# Substitutions in a nanobody directed at a CdiI immunity protein

The target is a CdiI immunity protein domain-containing protein from Alphaproteobacteria, possibly a single domain of it.

Target sequence: MPVPDEFVTFTAFFHQDFDLLFADGEGLIEDAIGHTPIEQRKIIKDYLDDLLSGKYTEAELRLIWKSTRAEISPFRGNDGSCADFLRLIRSFFA

Starting nanobody, numbered sequentially along the chain: QVQLVESGGGLVQTGGSLRLSCAASGRTIGVIAYGWFRQAPGKEREFVSSISRFSGTTFYANSVKGRFTISRDNAKNTVYLQMNSLKAEDTAVYYCAAKVSFFLRSSDEEAYKYWGQGTQVTVSS

Folding the sequences together gives this model.
Amino acid sequence: MPVPDEFVTFTAFFHQDFDLLFADGEGLIEDAIGHTPIEQRKIIKDYLDDLLSGKYTEAELRLIWKSTRAEISPFRGNDGSCADFLRLIRSFFA
Amino acid sequence: QVQLVESGGGLVQTGGSLRLSCAASGRTIGVIAYGWFRQAPGKEREFVSSISRFSGTTFYANSVKGRFTISRDNAKNTVYLQMNSLKAEDTAVYYCAAKVSFFLRSSDEEAYKYWGQGTQVTVSS
């Protein structure tokens, strides 16, 4: 599935601000969703469900994330995974 | 926002076993992992173990590998630390903590925003 423009725009909220290293990441995700028009939220949610469907490897998910407008990669090193980060984001959608 | 309550600490003989519990409540939506830390008298608090909320991936300090097992029960929102083959050096206050930082390692104390009150584990010979 190609990356929807709505998802690309949504990922722009994930800046290279070091405040994310010390701040509550849930606030950023809530802010990103709150600035997203309600109709676009369903598109983003459905895309996240597709990404998390089990048809993508961790490496493929990382490439997809890197192709967006996000400036952060919270899965650098071996301590976290892109899949887990996407699951966290998905958990904030209704 | 997140409340963590440890239980299961106590006095145990060398070679014995103990199971610690950590009940999580409140607004846990932003939590990405749970961890156990410990602080012995006169020492800095140190990482013991962690478990990812979603994947269940675990990490252990070298000093506890093979002896301690972290697990979780998602239905009860509870994290466990099974401690086997206990040694005197395991004597400490054990803290449960909730990780919210995306970028810091599970072993980094700074990654954890919410902390329990601690439970005392004393290993005697």

All structures and binding outcomes here are computed predictions, not measurements.

## Trial 1: S52R/F103W

Per the model, S52R/F103W probably impairs recognition of the target severely. In the reference, the best design so far, S52 in CDR2 hydrogen-bonds to target D84, while F103 in CDR3 lies against target L21, I72 and P74. The variant has no reliable pose, so its contacts are unknown. Arginine complements aspartate in charge, but may be too long for a position where serine already reaches its partner.

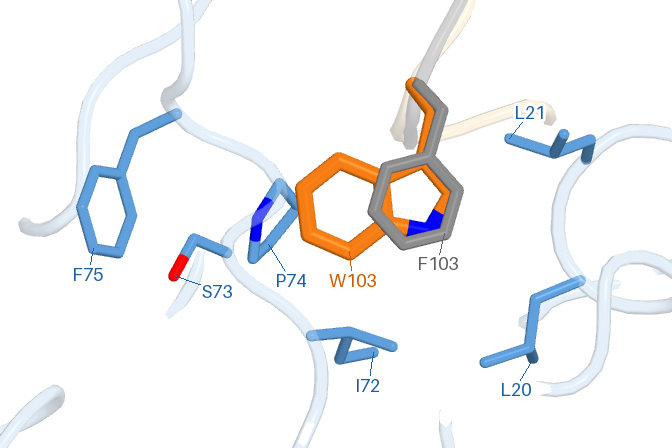
F103W, overlaid on the earlier pose near target L21, I72 and P74, with the old side chain gray, the new one orange and target residues blue. Dashes in these pictures mark polar contacts in a single prediction; the text follows the consensus of the predictions, so the two can differ.

## Trial 2: G30Y/F102M

The G30Y/F102M binder is predicted to underperform the reference by a wide margin. G30 in CDR1 makes a backbone hydrogen bond to target E26, and F102 in CDR3 rests among target G25, P74, F85 and L88. The model cannot place the variant with confidence. Tyrosine may crowd a close backbone approach, or flexible methionine may fill the hydrophobic site less well than a flat ring.

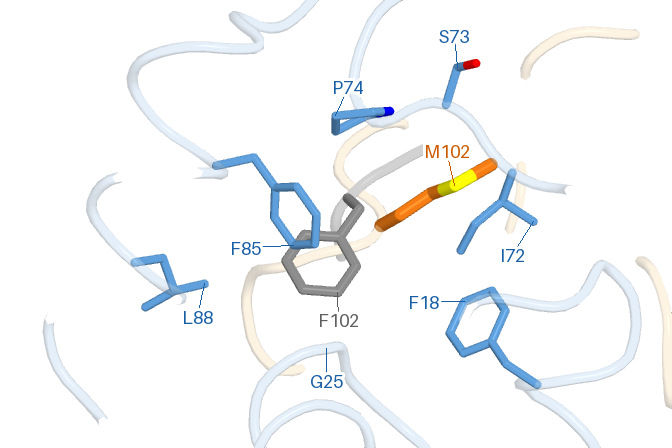
F102M with target G25, P74, F85 and L88.

## Trial 3: S52R/S106T

Binding-wise, the S52R/S106T variant is predicted to be greatly impaired. Just as S52 bonds to target D84, S106 in CDR3 holds target D79, using both backbone and side chain. Threonine keeps the hydroxyl but adds a methyl group that could disturb this geometry. No dependable pose emerges. A second loss involving S52R casts suspicion on that arginine, although it is not tested alone.

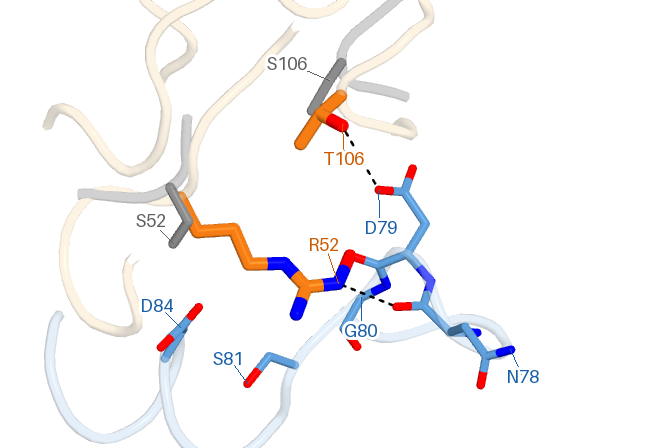
S52R/S106T with target D79, S81 and D84.

## Trial 4: R53H/S55R

For binding to the target, R53H/S55R is computed to be very harmful. Both positions are in CDR2, where R53 only grazes target L88 and S55 makes backbone and side-chain hydrogen bonds to target D84. The variant's placement is uncertain. One possibility is that a long, charged side chain at 55 fits poorly where the loop runs so close to the target helix.

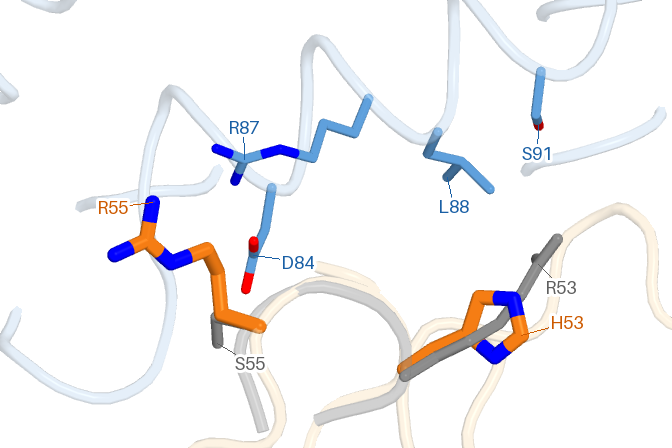
R53H/S55R, overlaid on the earlier pose beside target D84, R87 and L88.

## Trial 5: L104F/S106T

Relative to the reference, L104F/S106T sharply weakens the predicted association with the target. L104 in CDR3 has only marginal contact with target D79, the residue that binder S106 hydrogen-bonds. Again there is no trustworthy pose. S106T has now appeared in two large losses, which suggests that even an extra methyl group is unwelcome here, though the accompanying substitutions could be responsible.

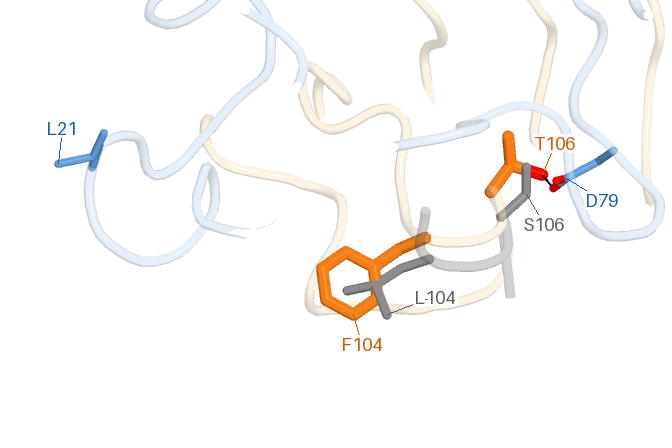
L104F/S106T with target L21 and D79.

## Trial 6: S55V/S101R

S55V/S101R gives a much better binder in the prediction. V55 gives up serine's side-chain hydrogen bond, but keeps the backbone bond to target D84 and fits against target A83 and D84. A compact nonpolar group seems to suit this helical surface. In CDR3, S101 has no consistent contact, whereas R101 forms a salt bridge with target D24, leans on target F22 and hydrogen-bonds to its backbone. Arginine's reach and charge plausibly suit this exposed, acidic loop.

Elsewhere in the binder, I32 and S52 gain packing against target D84 and F54 gains a backbone hydrogen bond to it, while F102 loses target P74. The benefit cannot be divided between the two substitutions. Both are carried forward in the new reference.

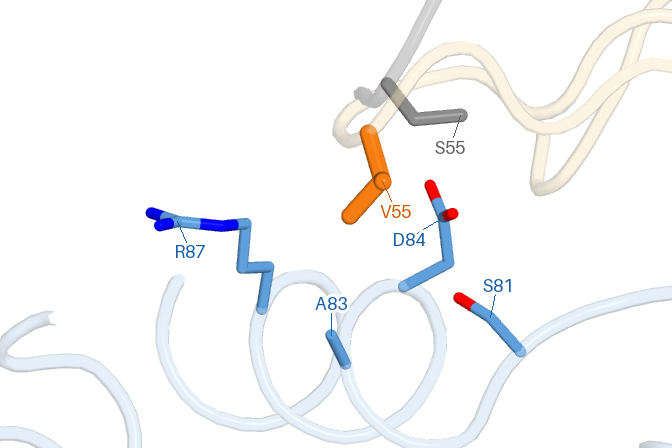
S55V with target S81, A83, D84 and R87.

## Trial 7: F103W/L104Y

Per the model, F103W/L104Y probably enhances recognition of the target. In the current reference, F103 contacts target L21, L28, I72, S73, P74 and F85, with a backbone hydrogen bond to target R76. W103 lies instead across target D19, A23, D24 and G25, a more polar surface that may suit its broad indole ring. L104 touches target F22, but Y104 has no lasting target contact.

Neighboring binder residues also adjust: I32 reaches target F85, F102 reaches target F14, and R101 hydrogen-bonds to the backbone of target A23. The gain may therefore reflect a reseating of CDR3 as a whole. F103W also appears in trial 1, so its effect evidently needs to be judged in context. Both substitutions join the reference.

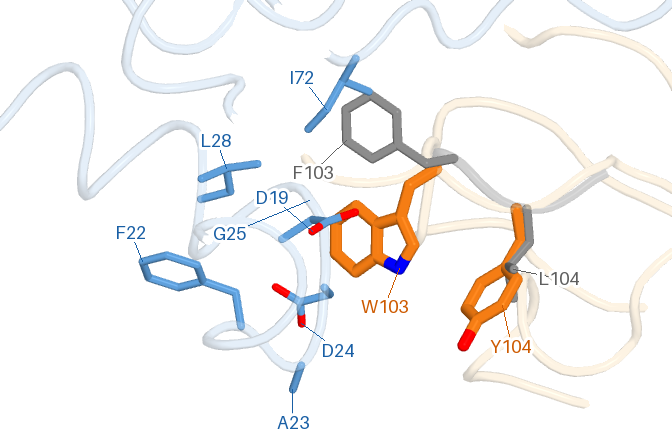
F103W/L104Y with target D19, F22, A23, D24 and G25.

## Trial 8: G56Y/W103Y

The G56Y/W103Y binder is expected to fall far short of the reference. G56 in CDR2 sits at the edge of contact with target D84, and W103 covers target D19 and A23 through G25. The model finds no convincing pose. Tyrosine at 103 offers less ring surface than tryptophan, while tyrosine at 56 may restrict a turn that relies on glycine's flexibility.

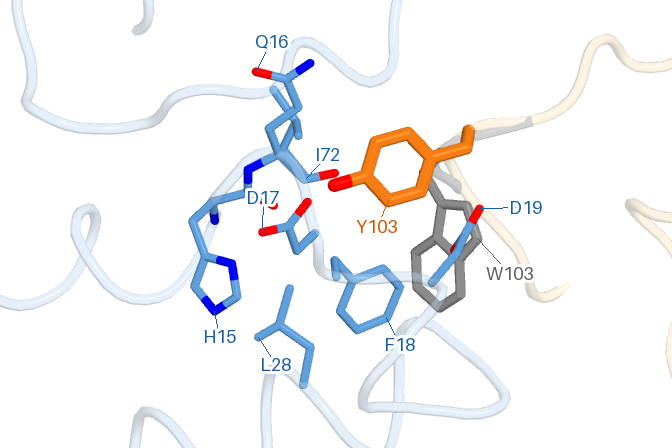
W103Y with target F18, D19, L28 and I72.

## Trial 9: S52N/F102L

Binding-wise, the S52N/F102L variant is modelled as far poorer. Binder F102 is by now enclosed by target F14, G25, L28, I29, I72, P74, F85 and L88, and S52 both touches and hydrogen-bonds to target D84. The variant cannot be positioned reliably. Leucine, like methionine earlier, may be hydrophobic enough yet the wrong shape for the pocket. Asparagine can donate a hydrogen bond, but needs more room than serine.

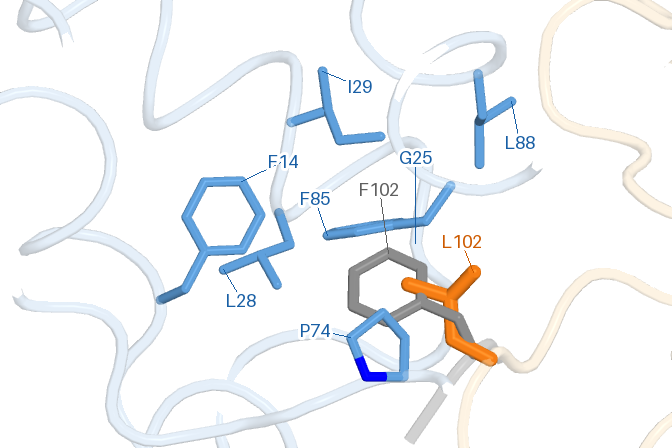
F102L with target F14, L28, I29, F85 and L88.

## Trial 10: S52G/F59R

For binding to the target, S52G/F59R is predicted to be highly detrimental. Glycine at 52 loses the hydrogen bond to target D84 and makes no stable contact. F59 in CDR2 rests on target D79, whereas R59 forms salt bridges with target D24 and E26 and lies against E26. These contacts belong to a different pose of the nanobody. The new charge pairs apparently do not compensate for leaving the original arrangement.

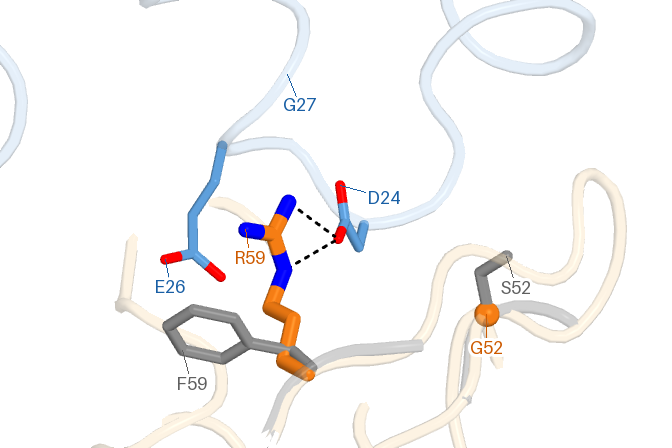
S52G/F59R, with the old binder overlaid on the new pose near target D24, E26 and G27.

## Trial 11: K99R/R101P

Relative to the reference, K99R/R101P greatly weakens the computed association. K99 in CDR3 only brushes target D79, while R101 lies along target A23 and D24 and hydrogen-bonds to the A23 backbone. No pose is well supported. K99R preserves charge, so proline is the likelier culprit: it cannot donate a hydrogen bond, and it constrains the backbone immediately before binder F102.

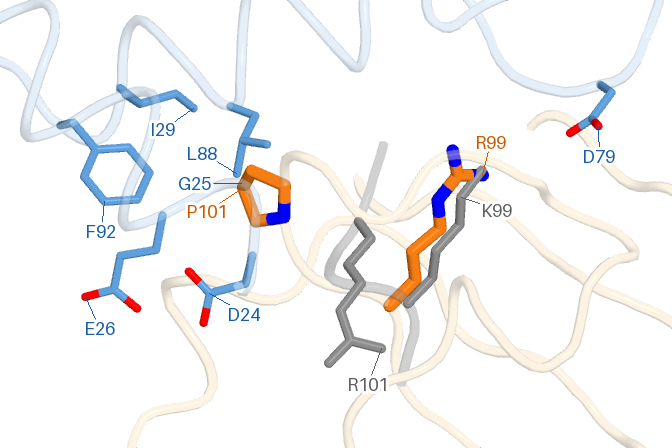
K99R/R101P, overlaid on the earlier pose near target D24, G25 and D79.

## Trial 12: R27K/V31Y

R27K/V31Y yields a worse predicted binder, though the loss is smaller than the preceding ones. R27 in CDR1 forms salt bridges with target E26 and E30, but K27 maintains neither. Arginine's broad guanidinium group may span two helical glutamates in a way that lysine's single amino group cannot. At 31, tyrosine skims target L88 just as valine does. Binder R53 gains a backbone hydrogen bond to target D84 and W103 reaches target F18, without offsetting the loss.

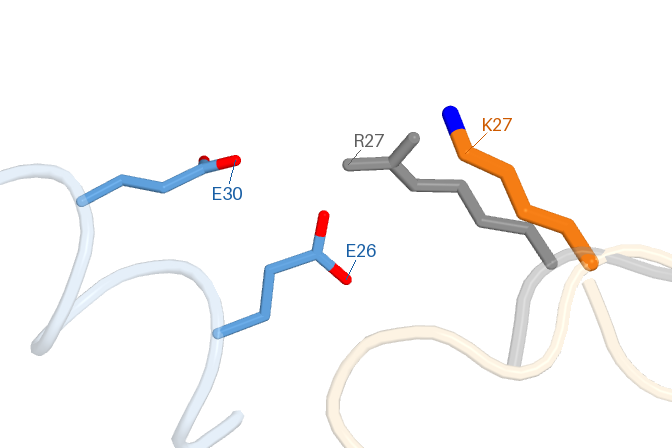
R27K with target E26 and E30.

## Trial 13: G56H/K113Y

Per the model, G56H/K113Y probably damages recognition of the target badly. K113 in CDR3 forms a salt bridge with target D24, which neutral tyrosine cannot reproduce. Histidine, like tyrosine in trial 8, puts a ring in place of the glycine near target D84. With the variant's pose unresolved, either the lost charge or a strained CDR2 could be responsible.

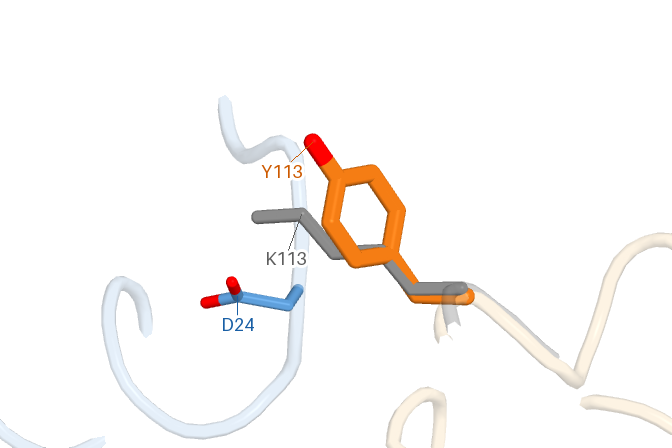
K113Y, overlaid on the earlier pose beside target D24.

## Trial 14: S52D/F59L

The S52D/F59L binder is computed to perform far below the reference. D52 replaces a hydrogen bond with a negative charge close to target D84, while L59 still contacts target D79. Around the new aspartate, binder I32 loses its packing on target D84, F54 loses its backbone bond to that residue, and V55 loses target A83. Binder W103 does gain target F18. The cluster of losses suggests that charge repulsion loosens the nanobody from this helix.

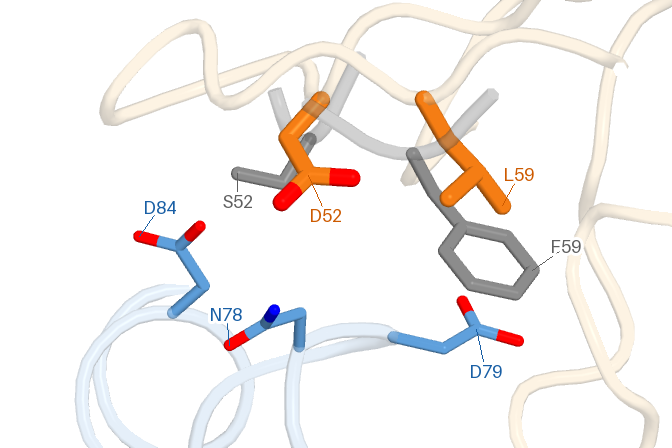
S52D/F59L with target N78, D79 and D84.

## Trial 15: V55S/W103F

Binding-wise, the V55S/W103F variant is expected to be much weaker. Both positions return to their starting residues. S55 regains its side-chain hydrogen bond to target D84 but lacks valine's packing. F103 keeps target D19 and moves from A23, D24 and G25 toward I72 and P74, with a backbone bond to target R76. Binder I32 loses target D84 and F85, and S52 no longer packs against target D84.

Despite the added hydrogen bonds, close fit seems to matter more. R101 and Y104 remain in this variant, so they do not sustain the predicted gains by themselves.

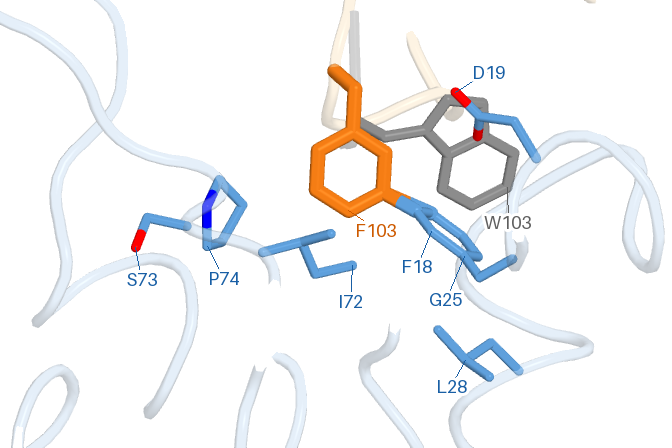
W103F with target D19, G25, I72 and P74.

## Trial 16: R27L/I29N

For binding to the target, R27L/I29N is modelled as strongly harmful. In CDR1, leucine removes the charge with which R27 pairs with target E26 and E30. Asparagine replaces the hydrophobic binder I29, which rests on target F92, with a polar amide. The variant has no credible pose, plausibly because both CDR1 contacts are mismatched at once.

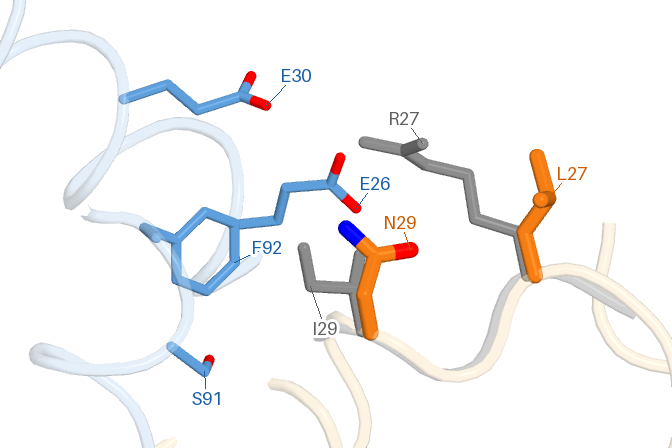
R27L/I29N, overlaid on the earlier pose near target E26, E30 and F92.

## Trial 17: F59L/R101N

Relative to the reference, F59L/R101N substantially weakens the predicted association. L59 has only slight contact with target D79. N101 retains the hydrogen bond to the backbone of target A23, but loses arginine's packing along A23 and D24. Binder I32, F102 and W103 lose target D84, F14 and D24, respectively, although W103 gains target I72. Arginine may thus help seat CDR3 through its length and charge, but F59L, also present in trial 14, could account for part of the loss.

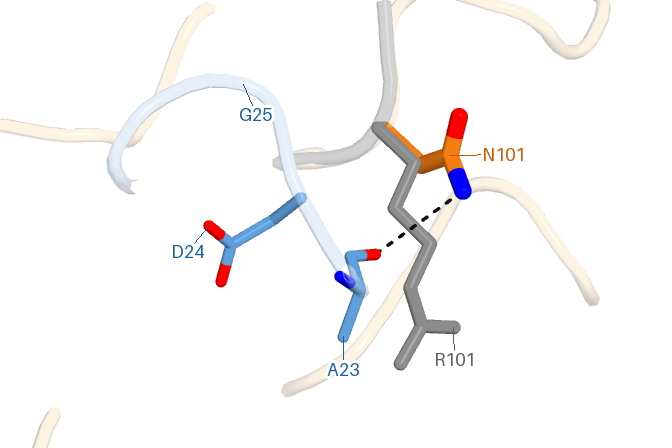
R101N with target A23, D24 and G25.

## The resulting design

The best design overall is the reference from trial 7, carrying S55V/S101R/F103W/L104Y. It is predicted to bind far better than the starting nanobody, with a confidently modelled interface.

Final sequence: QVQLVESGGGLVQTGGSLRLSCAASGRTIGVIAYGWFRQAPGKEREFVSSISRFVGTTFYANSVKGRFTISRDNAKNTVYLQMNSLKAEDTAVYYCAAKVRFWYRSSDEEAYKYWGQGTQVTVSS

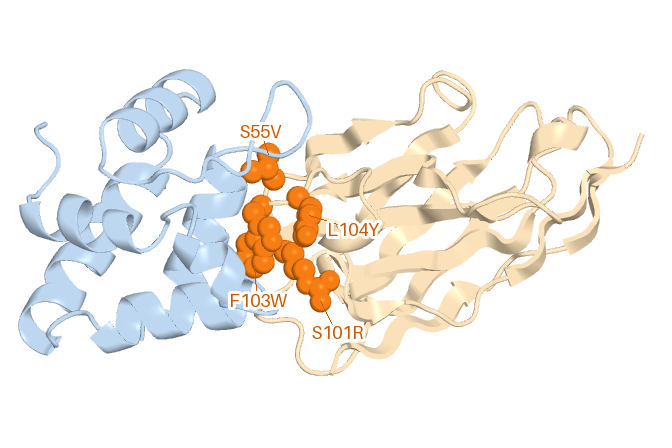
The whole final complex, with the target pale blue, the binder pale orange and side chains that differ from the start as orange spheres.

## What this target wants from a binder

The predictions favor a hydrophobic anchor surrounded by partners for the target's acidic residues. Since every trial changes two positions, individual preferences remain inferences.

In CDR3, the favored anchor is phenylalanine at 102, in the pocket that includes target F14, L28, F85 and L88. Arginine at 101 and tryptophan at 103 cover the target surface around A23 and D24, and the backbone of binder V100 hydrogen-bonds to that of target G25. Lysine at 113 pairs with target D24, and serine at 106 holds target D79. Y104 is retained without a clear interface role.

In CDR2, the predictions favor a close fit around target D84: a small hydroxyl at 52, compact valine at 55 and glycine at 56. Phenylalanines at 54 and 59 cover target R87/L88 and D79, respectively. In CDR1, they favor arginine at 27 for target E26 and E30, with hydrophobic I29 against target F92 and I32 against target F85 and L88.

The changes to avoid are negative charge or extra bulk at binder 52, loss of its hydroxyl, rings in place of the glycines at 30 and 56, nonaromatic residues at 102, and removal of the positive charges at 27, 101 and 113. Even conservative exchanges such as R27K and S106T appear only in variants with poorer predicted binding, suggesting that this acidic surface requires the right side-chain shape as well as the right chemistry.